Engineer: The target is very short patch repair protein: MSRIQSKNTTPEKTVRSLLHQMGYRFRLHRKKLSGKPDIILPKYKSVVFVHGCFWHRHKNCKDATTPKSNTAFWKKKFKLNVERDKKNQKELHRQGWKLIIIWQCEIIDLQRLALKLKRKLII
The starting design is an 83-residue minibinder: NDEREIRRLMREIRELAQEIRRLLREKGKNIQAEMYVQLVNEMMRDYEEEYKAKGMKDPKEAKKFYEDLKEFVRKRLRRIKRQ

In silico complex, binder last:
Amino acid sequence: MSRIQSKNTTPEKTVRSLLHQMGYRFRLHRKKLSGKPDIILPKYKSVVFVHGCFWHRHKNCKDATTPKSNTAFWKKKFKLNVERDKKNQKELHRQGWKLIIIWQCEIIDLQRLALKLKRKLII
Amino acid sequence: NDEREIRRLMREIRELAQEIRRLLREKGKNIQAEMYVQLVNEMMRDYEEEYKAKGMKDPKEAKKFYEDLKEFVRKRLRRIKRQ
């Protein structure tokens, strides 16, 4: 699973750096929240997940390919990830958190990403 | 033996990923280069941990997985070279 493999990846660093440059205050994993969000912004009651497009199955995305061999292995992994994402997101919503999903493919265009973050981070 | 071949395949996959990284960086796609290397490393580590957790009992199946992963990465490399 992508979380087991690493934290503080280039996409996560990029999103954190952008938020910092925009003047937002945030925390990293201080409270055990469902799904262990990558970034927590308490002032906005918001959490940010930085999702790998491959592992978390970003719809209509060229980076969310499906390998044509070992298909049973990959389909099982993808199903488990998607189901866990939905469960965690439902629980976080129930607790009053706004969820912001940043797909790794979105970090390429920082101006567009900044606009997305600004629109979603409203008190 | 199969375990030695598995280690060889893993090394070859990492080398292919590094070649992809270099080519993408030459094209000015530094972020994509790092994201792809990270993805390949995650795929290999995820499978390796599952293989070890099962006691490494089916090395032929593991060898097949890494052979297929190598081809998957090689196909990406060929597409980058064609632009």
Where do they meet?

Analyst: Binder helices 2 and 3 lie against the target's Phe54, Trp55, Phe73 and Trp74 and a loop carrying Pro67, Ser69 and Asn70. Helix 2 also reaches target Pro11, Gln104, Ile107 and Ile108. Every structure and change in binding here is computed, and none is measured.

Engineer: In binder helix 3, Phe65 rests on target Asn70, Phe73 and Trp74, and Phe72 on target Pro67. Does F65Y+F72H push predicted affinity up or down?

Analyst: Down, by a lot, and no reliable pose emerges. Both rings become more polar, which probably suits these largely nonpolar surfaces poorly. The starting design remains the working design.

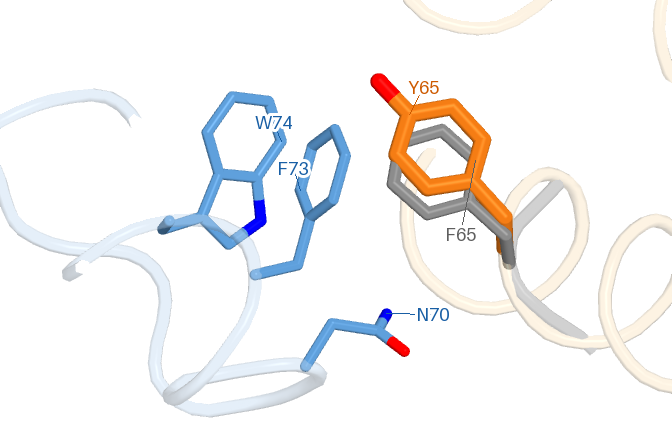
F65Y on the earlier pose beside target Asn70, Phe73 and Trp74, with the old side chain gray, the new one orange and target residues blue. In every panel, a dashed line is a polar contact in that particular model; the text goes by what most predictions agree on, which may be fewer bonds.

Engineer: Binder Lys29, in a loop, has no stable contact, while Met35 in helix 2 touches target Pro11 and Gln104. Is K29Y+M35Q predicted to be favourable?

Analyst: No, strongly unfavourable, with no dependable placement. Glutamine may be too polar to cover a proline ring as methionine does, although the tyrosine could also contribute.

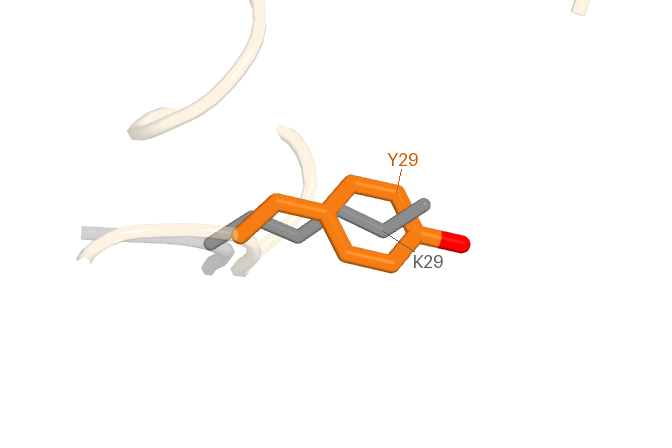
K29Y on the earlier pose, with no target residue close enough to draw.

Engineer: In helix 3, binder Lys64 makes no lasting contact, and Asp68 touches target Ser69 and hydrogen-bonds to Asn70. Is K64E+D68A expected to make the binder stick better?

Analyst: No, predicted binding is worse. The pose differs, with Glu64 on target Phe73 and Ala68 on Phe73 and Trp74. Alanine's side chain cannot hydrogen-bond, which may release the target loop.

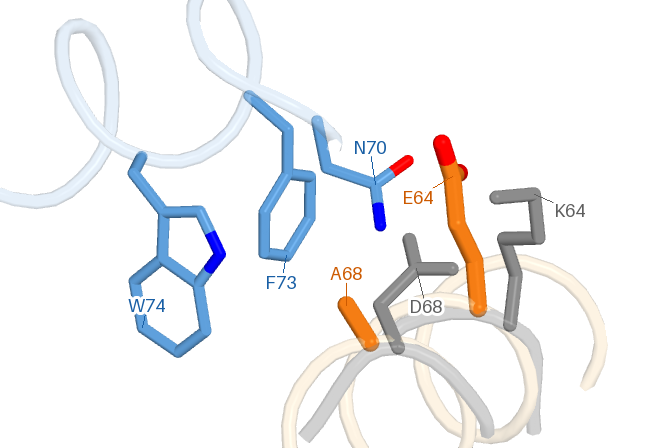
K64E+D68A near target Asn70, Phe73 and Trp74, with the old binder laid onto the new pose.

Engineer: Neither binder Lys29 nor Asn41, in helix 2, touches the target steadily. Would K29Y+N41K lose grip in the model?

Analyst: Yes, its modelled grip loosens greatly, and the pose is uncertain. Contacts don't explain this. K29Y has now appeared in two poor candidates, but never alone.

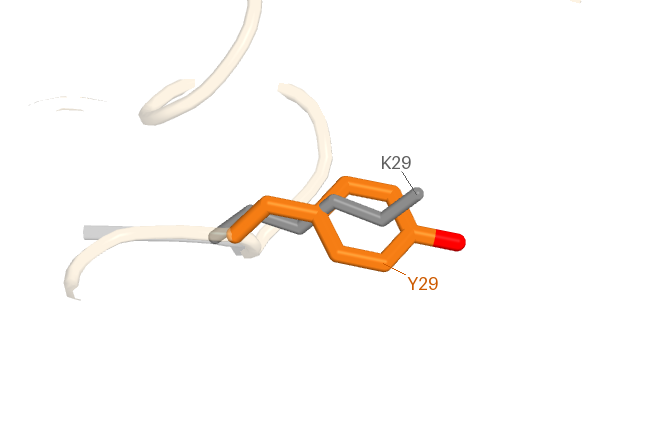
K29Y on the earlier pose, with no target residue within drawing range.

Engineer: Take binder Asn41 again, with Phe65, which lies on target Asn70, Phe73 and Trp74. Does N41L+F65K move computed affinity up or down?

Analyst: Far down, without a trustworthy pose. A flexible, charged lysine is probably a poor substitute for a flat ring against aromatic residues.

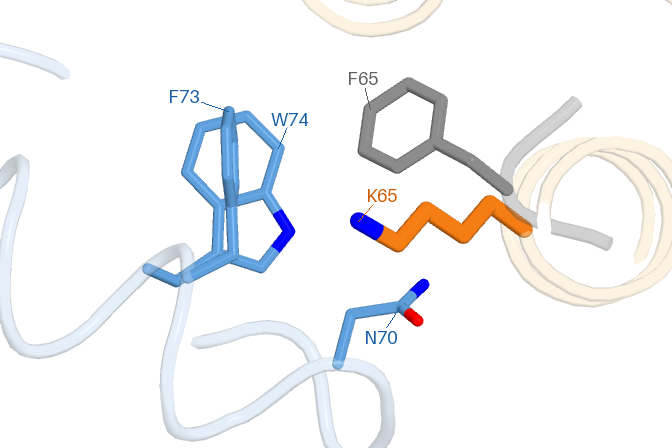
F65K with target Asn70, Phe73 and Trp74.

Engineer: Binder Met35 covers target Pro11 and Gln104, while Glu49, also in helix 2, has no regular partner. Is M35N+E49M a favourable change in the predictions?

Analyst: No, very unfavourable. Asn35 keeps Pro11 but loses Gln104, and Met49 finds no partner. Both amides tried at 35 accompany large losses, suggesting a need for a long nonpolar side chain.

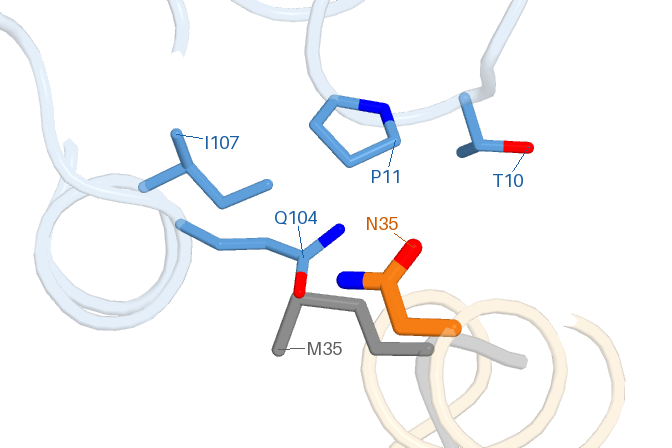
M35N with target Thr10, Pro11, Gln104 and Ile107.

Engineer: Binder Asn30 and Tyr36, in helix 2, both lack steady target contacts. Should N30D+Y36Q make the modelled binder stick better?

Analyst: Yes, predicted binding improves, and this becomes the working design. Asp30 stays out of contact and Gln36 only grazes target Asp63. Elsewhere, binder Met43 gains target Pro67, and binder Arg76 meets Asp63 and hydrogen-bonds to its backbone. The benefit may be indirect, with the helices settling better, and neither edit can claim it alone.

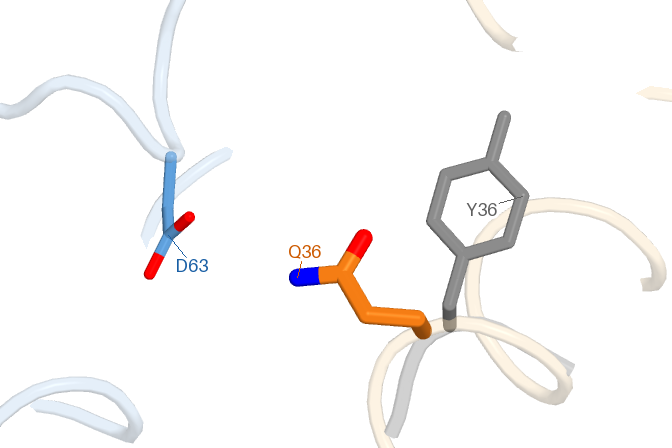
Y36Q beside target Asp63.

Engineer: In helix 2, binder Leu39 sits on target Phe54 and Trp55, and Tyr47 on target Phe73. Would L39N+Y47H be predicted to lose grip?

Analyst: Yes, a great deal. The pose shifts, leaving Asn39 skimming target Gly52, Phe54, Trp55 and Gln104, and His47 skimming Lys77. The binder gains contacts with target Asn8 and Glu12 but lets go of Thr10 and Ile108. Smaller, more polar side chains probably cover the aromatic patch poorly.

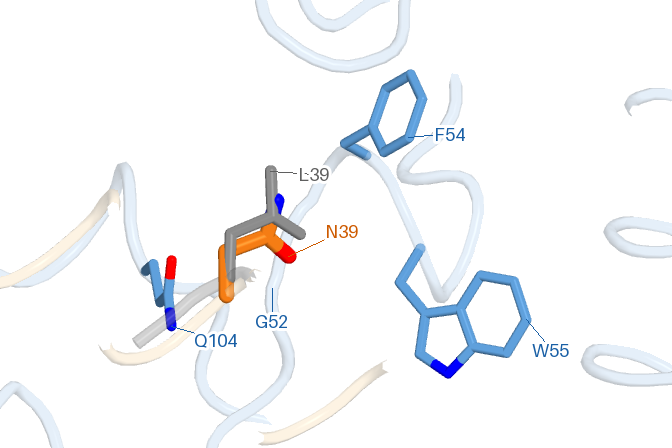
L39N near target Gly52, Phe54, Trp55 and Gln104, with the old binder laid onto the new pose.

Engineer: Binder Tyr47 touches target Phe73, and Phe72 now lies against target Phe54, Thr65, Thr66 and Pro67. Does Y47R+F72R send predicted affinity up or down?

Analyst: Sharply down, with no convincing pose. Replacing rings with charged chains likely sacrifices packing and adds a cost for stripping away water.

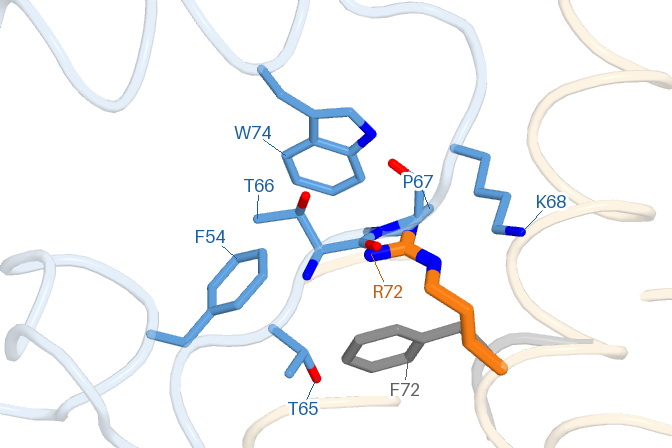
F72R on the earlier pose, with target Phe54, Thr65, Thr66, Pro67, Lys68 and Trp74.

Engineer: Binder Glu50 in helix 2 touches target Phe73, and Arg76 in helix 3 touches target Asp63 and bonds to its backbone. Is E50I+R76T computed to be favourable?

Analyst: No, highly unfavourable, and the binder cannot be placed reliably. Both new residues branch near the backbone and have less reach. Threonine also suits helices less well than arginine, so the cause could lie within the binder.

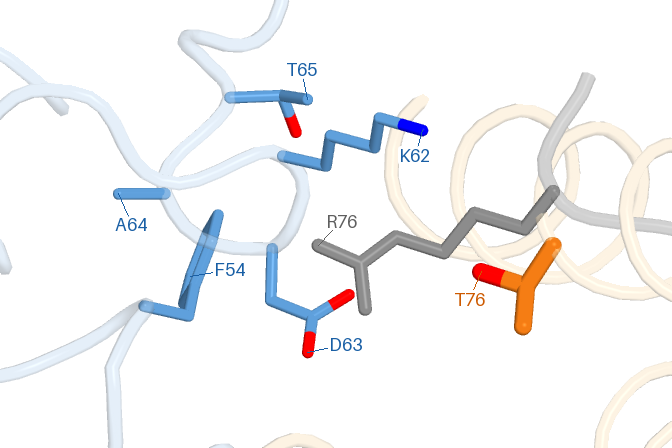
R76T with target Phe54, Lys62, Asp63, Ala64 and Thr65.

Engineer: Binder Gln36 grazes target Asp63. Arg79, in helix 3, forms a salt bridge with Asp63, and touches target Lys62 and bonds to its backbone. Is Q36W+R79M predicted to stick better?

Analyst: No, it is predicted to bind worse. Neither new residue holds a contact, and binder Arg76 loses Asp63 too. Methionine cannot form the salt bridge, and tryptophan restores a bulky ring where the starting design has one. Either may matter.

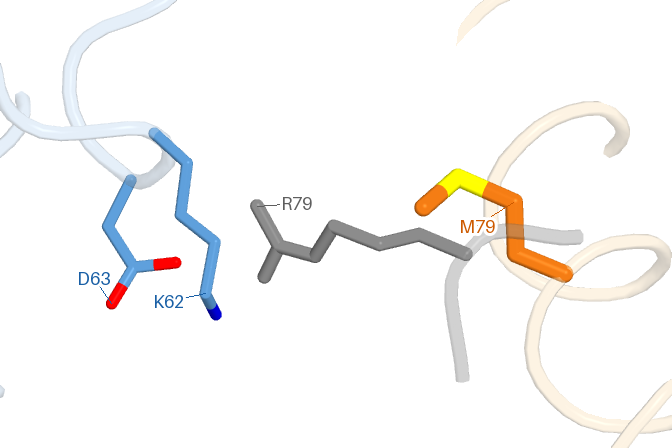
R79M beside target Lys62 and Asp63.

Engineer: Binder Gln32 in helix 2 rests on target Ile108, and Asp68 now touches and hydrogen-bonds to target Ser69. Would Q32W+D68S lose grip in the model?

Analyst: No, its predicted grip stays about the same, so the working design stands. Trp32 touches target Asp63, Cys105 and Ile108, and Ser68 bonds to the backbone of target Lys68 and Ser69, while binder Phe72 loses target Thr65. Serine may preserve a polar link that alanine cannot, though the two edits could also offset each other.

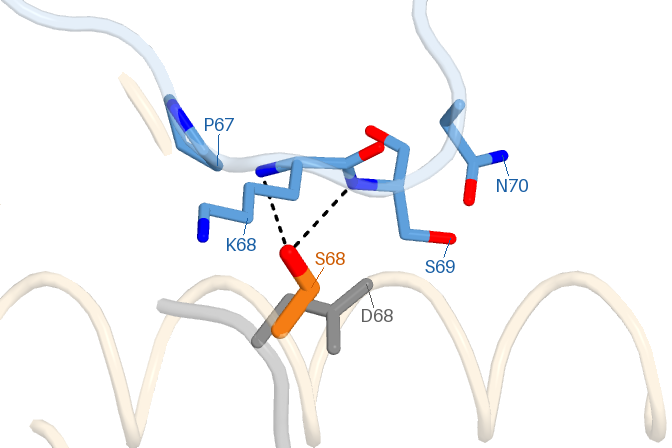
D68S with target Pro67, Lys68, Ser69 and Asn70.

Engineer: Binder Glu42 in helix 2 lies against target Trp55 and hydrogen-bonds to it, and Phe65 covers target Asn70, Phe73 and Trp74. Does E42R+F65I take computed affinity up or down?

Analyst: Down, steeply. Arg42 leaves Trp55 for a salt bridge with target Glu12 and a bond to the backbone of target Val50. Ile65 keeps the same neighbours. Glutamate can accept a hydrogen bond from tryptophan's ring and arginine cannot, so the new bonds may be a poor trade. Isoleucine may also fit less snugly.

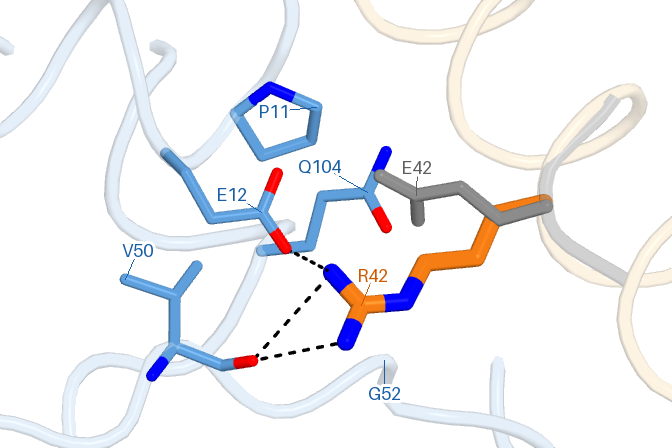
E42R near target Pro11, Glu12, Val50, Gly52 and Gln104, with the old binder laid onto the new pose.

Engineer: Binder Met43 in helix 2 nestles among target Phe54, Trp55, Pro67 and Trp74, and Arg76 holds target Asp63. Is M43Q+R76H favourable for predicted binding?

Analyst: No, severely unfavourable, with no settled pose. Glutamine is near methionine in size, but burying its amide among those rings is probably costly. Histidine's share is unknown.

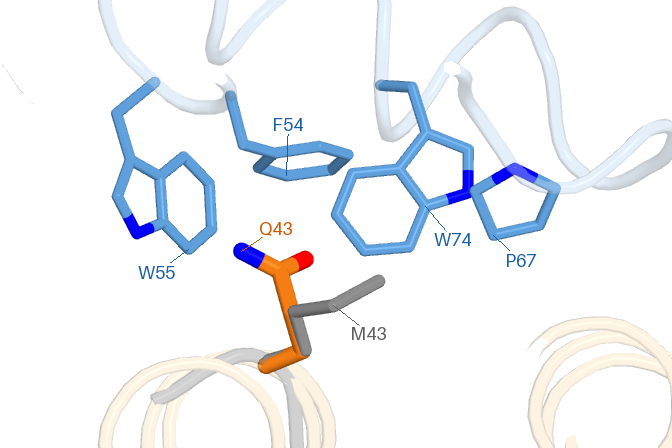
M43Q on the earlier pose, with target Phe54, Trp55, Pro67 and Trp74.

Engineer: Binder Met43 occupies that same hollow, and Phe72 meets target Phe54, Thr65, Thr66 and Pro67. Is M43F+F72Y expected to make it stick better?

Analyst: No, predicted binding is much worse, and no credible pose forms. Being nonpolar may not suffice at 43, where a rigid ring could crowd a space that methionine bends into. The added hydroxyl at 72 may also be hard to accommodate.

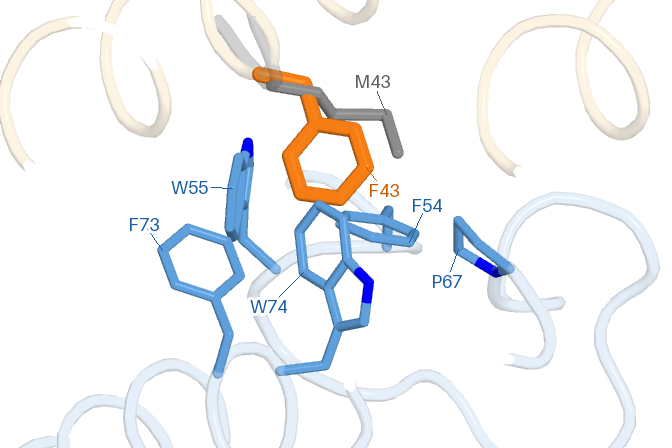
M43F on the earlier pose, with target Phe54, Trp55, Pro67, Phe73 and Trp74.

Engineer: Binder Glu50 touches target Phe73, and Phe65 touches target Asn70, Phe73 and Trp74. Would E50R+F65W lose modelled grip?

Analyst: Yes, heavily. Arg50 keeps Phe73, but Trp65 only brushes Asn70. Binder Tyr47 gains target Trp74, while Met43 and Phe72 lose some hold on the target loop. Tryptophan may be too large here, and arginine brings positive charge near target Lys77.

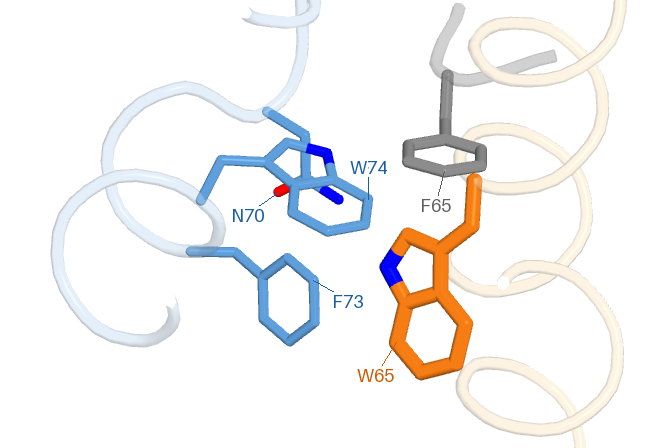
F65W with target Asn70, Phe73 and Trp74.

Engineer: Binder Asp46 in helix 2 lies against target Lys77, and Arg76 touches target Asp63 and bonds to its backbone. Does D46A+R76K push predicted affinity up or down?

Analyst: Up, making this the working design. The pose shifts, Ala46 lightly touches target Trp55, Phe73 and Lys77, and the binder's Lys76 has no steady contact. Binder Glu50 regains its starting salt bridge with Lys77 and Asp68 its bond to Asn70, while links to target Thr10, Ser69 and Pro67 are trimmed. Alanine may help by removing charge beside aromatic rings, and both new residues suit helices, but their effects aren't separated. The arginine's bond to Asp63 appears dispensable.

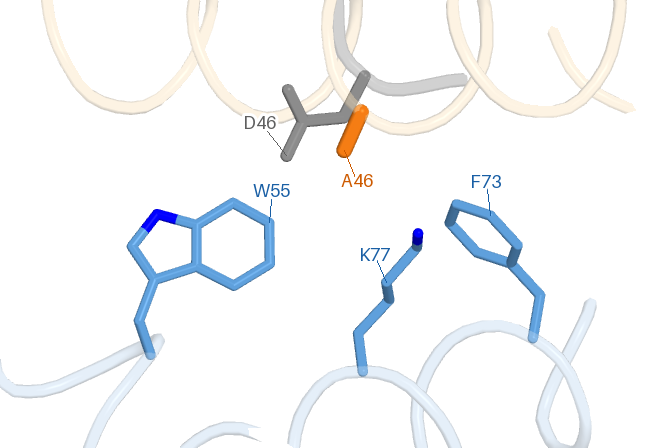
D46A with target Trp55, Phe73 and Lys77.

Engineer: Which design is best overall?

Analyst: The one carrying N30D+Y36Q+D46A+R76K, predicted to bind far better than the start, with a confidently modelled interface.
Its sequence is: NDEREIRRLMREIRELAQEIRRLLREKGKDIQAEMQVQLVNEMMRAYEEEYKAKGMKDPKEAKKFYEDLKEFVRKKLRRIKRQ

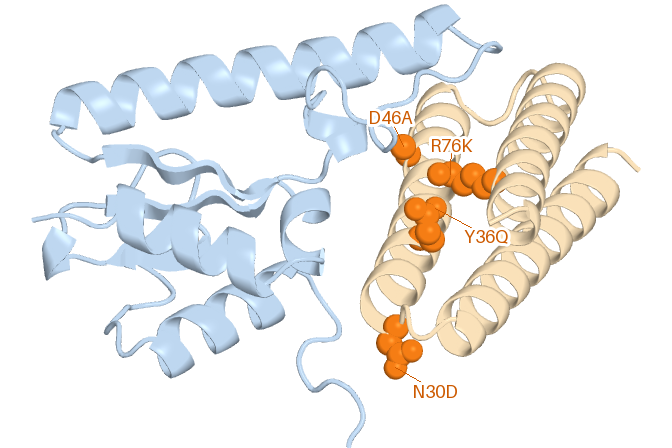
The whole final complex, with the target pale blue, the binder pale orange and side chains that differ from the start as orange spheres.

Engineer: What does this target want from a binder?

Analyst: The predictions favour a closely fitted nonpolar core, though paired edits make each preference an inference. Binder Leu39 and flexible Met43 cover target Phe54 and Trp55, with Met43 also reaching Trp74. Binder Tyr47 and Phe65 put rings on target Phe73, and Phe72 puts one on Pro67. Farther along, binder Met35 supplies a long nonpolar chain for target Pro11, Gln104 and Ile107, with Ile31 on Ile107 and Gln32 on Ile108.

Around that core, they favour binder Glu42 bonding to target Trp55, Glu50 pairing with target Lys77, and a small hydrogen-bonding residue at 68 facing the target loop. They argue against adding polarity, charge or bulk to the core, even swapping phenylalanine for tyrosine, and against reversing the charges at 42 and 50. The predicted gains come from edits at the margins that leave the core side chains intact.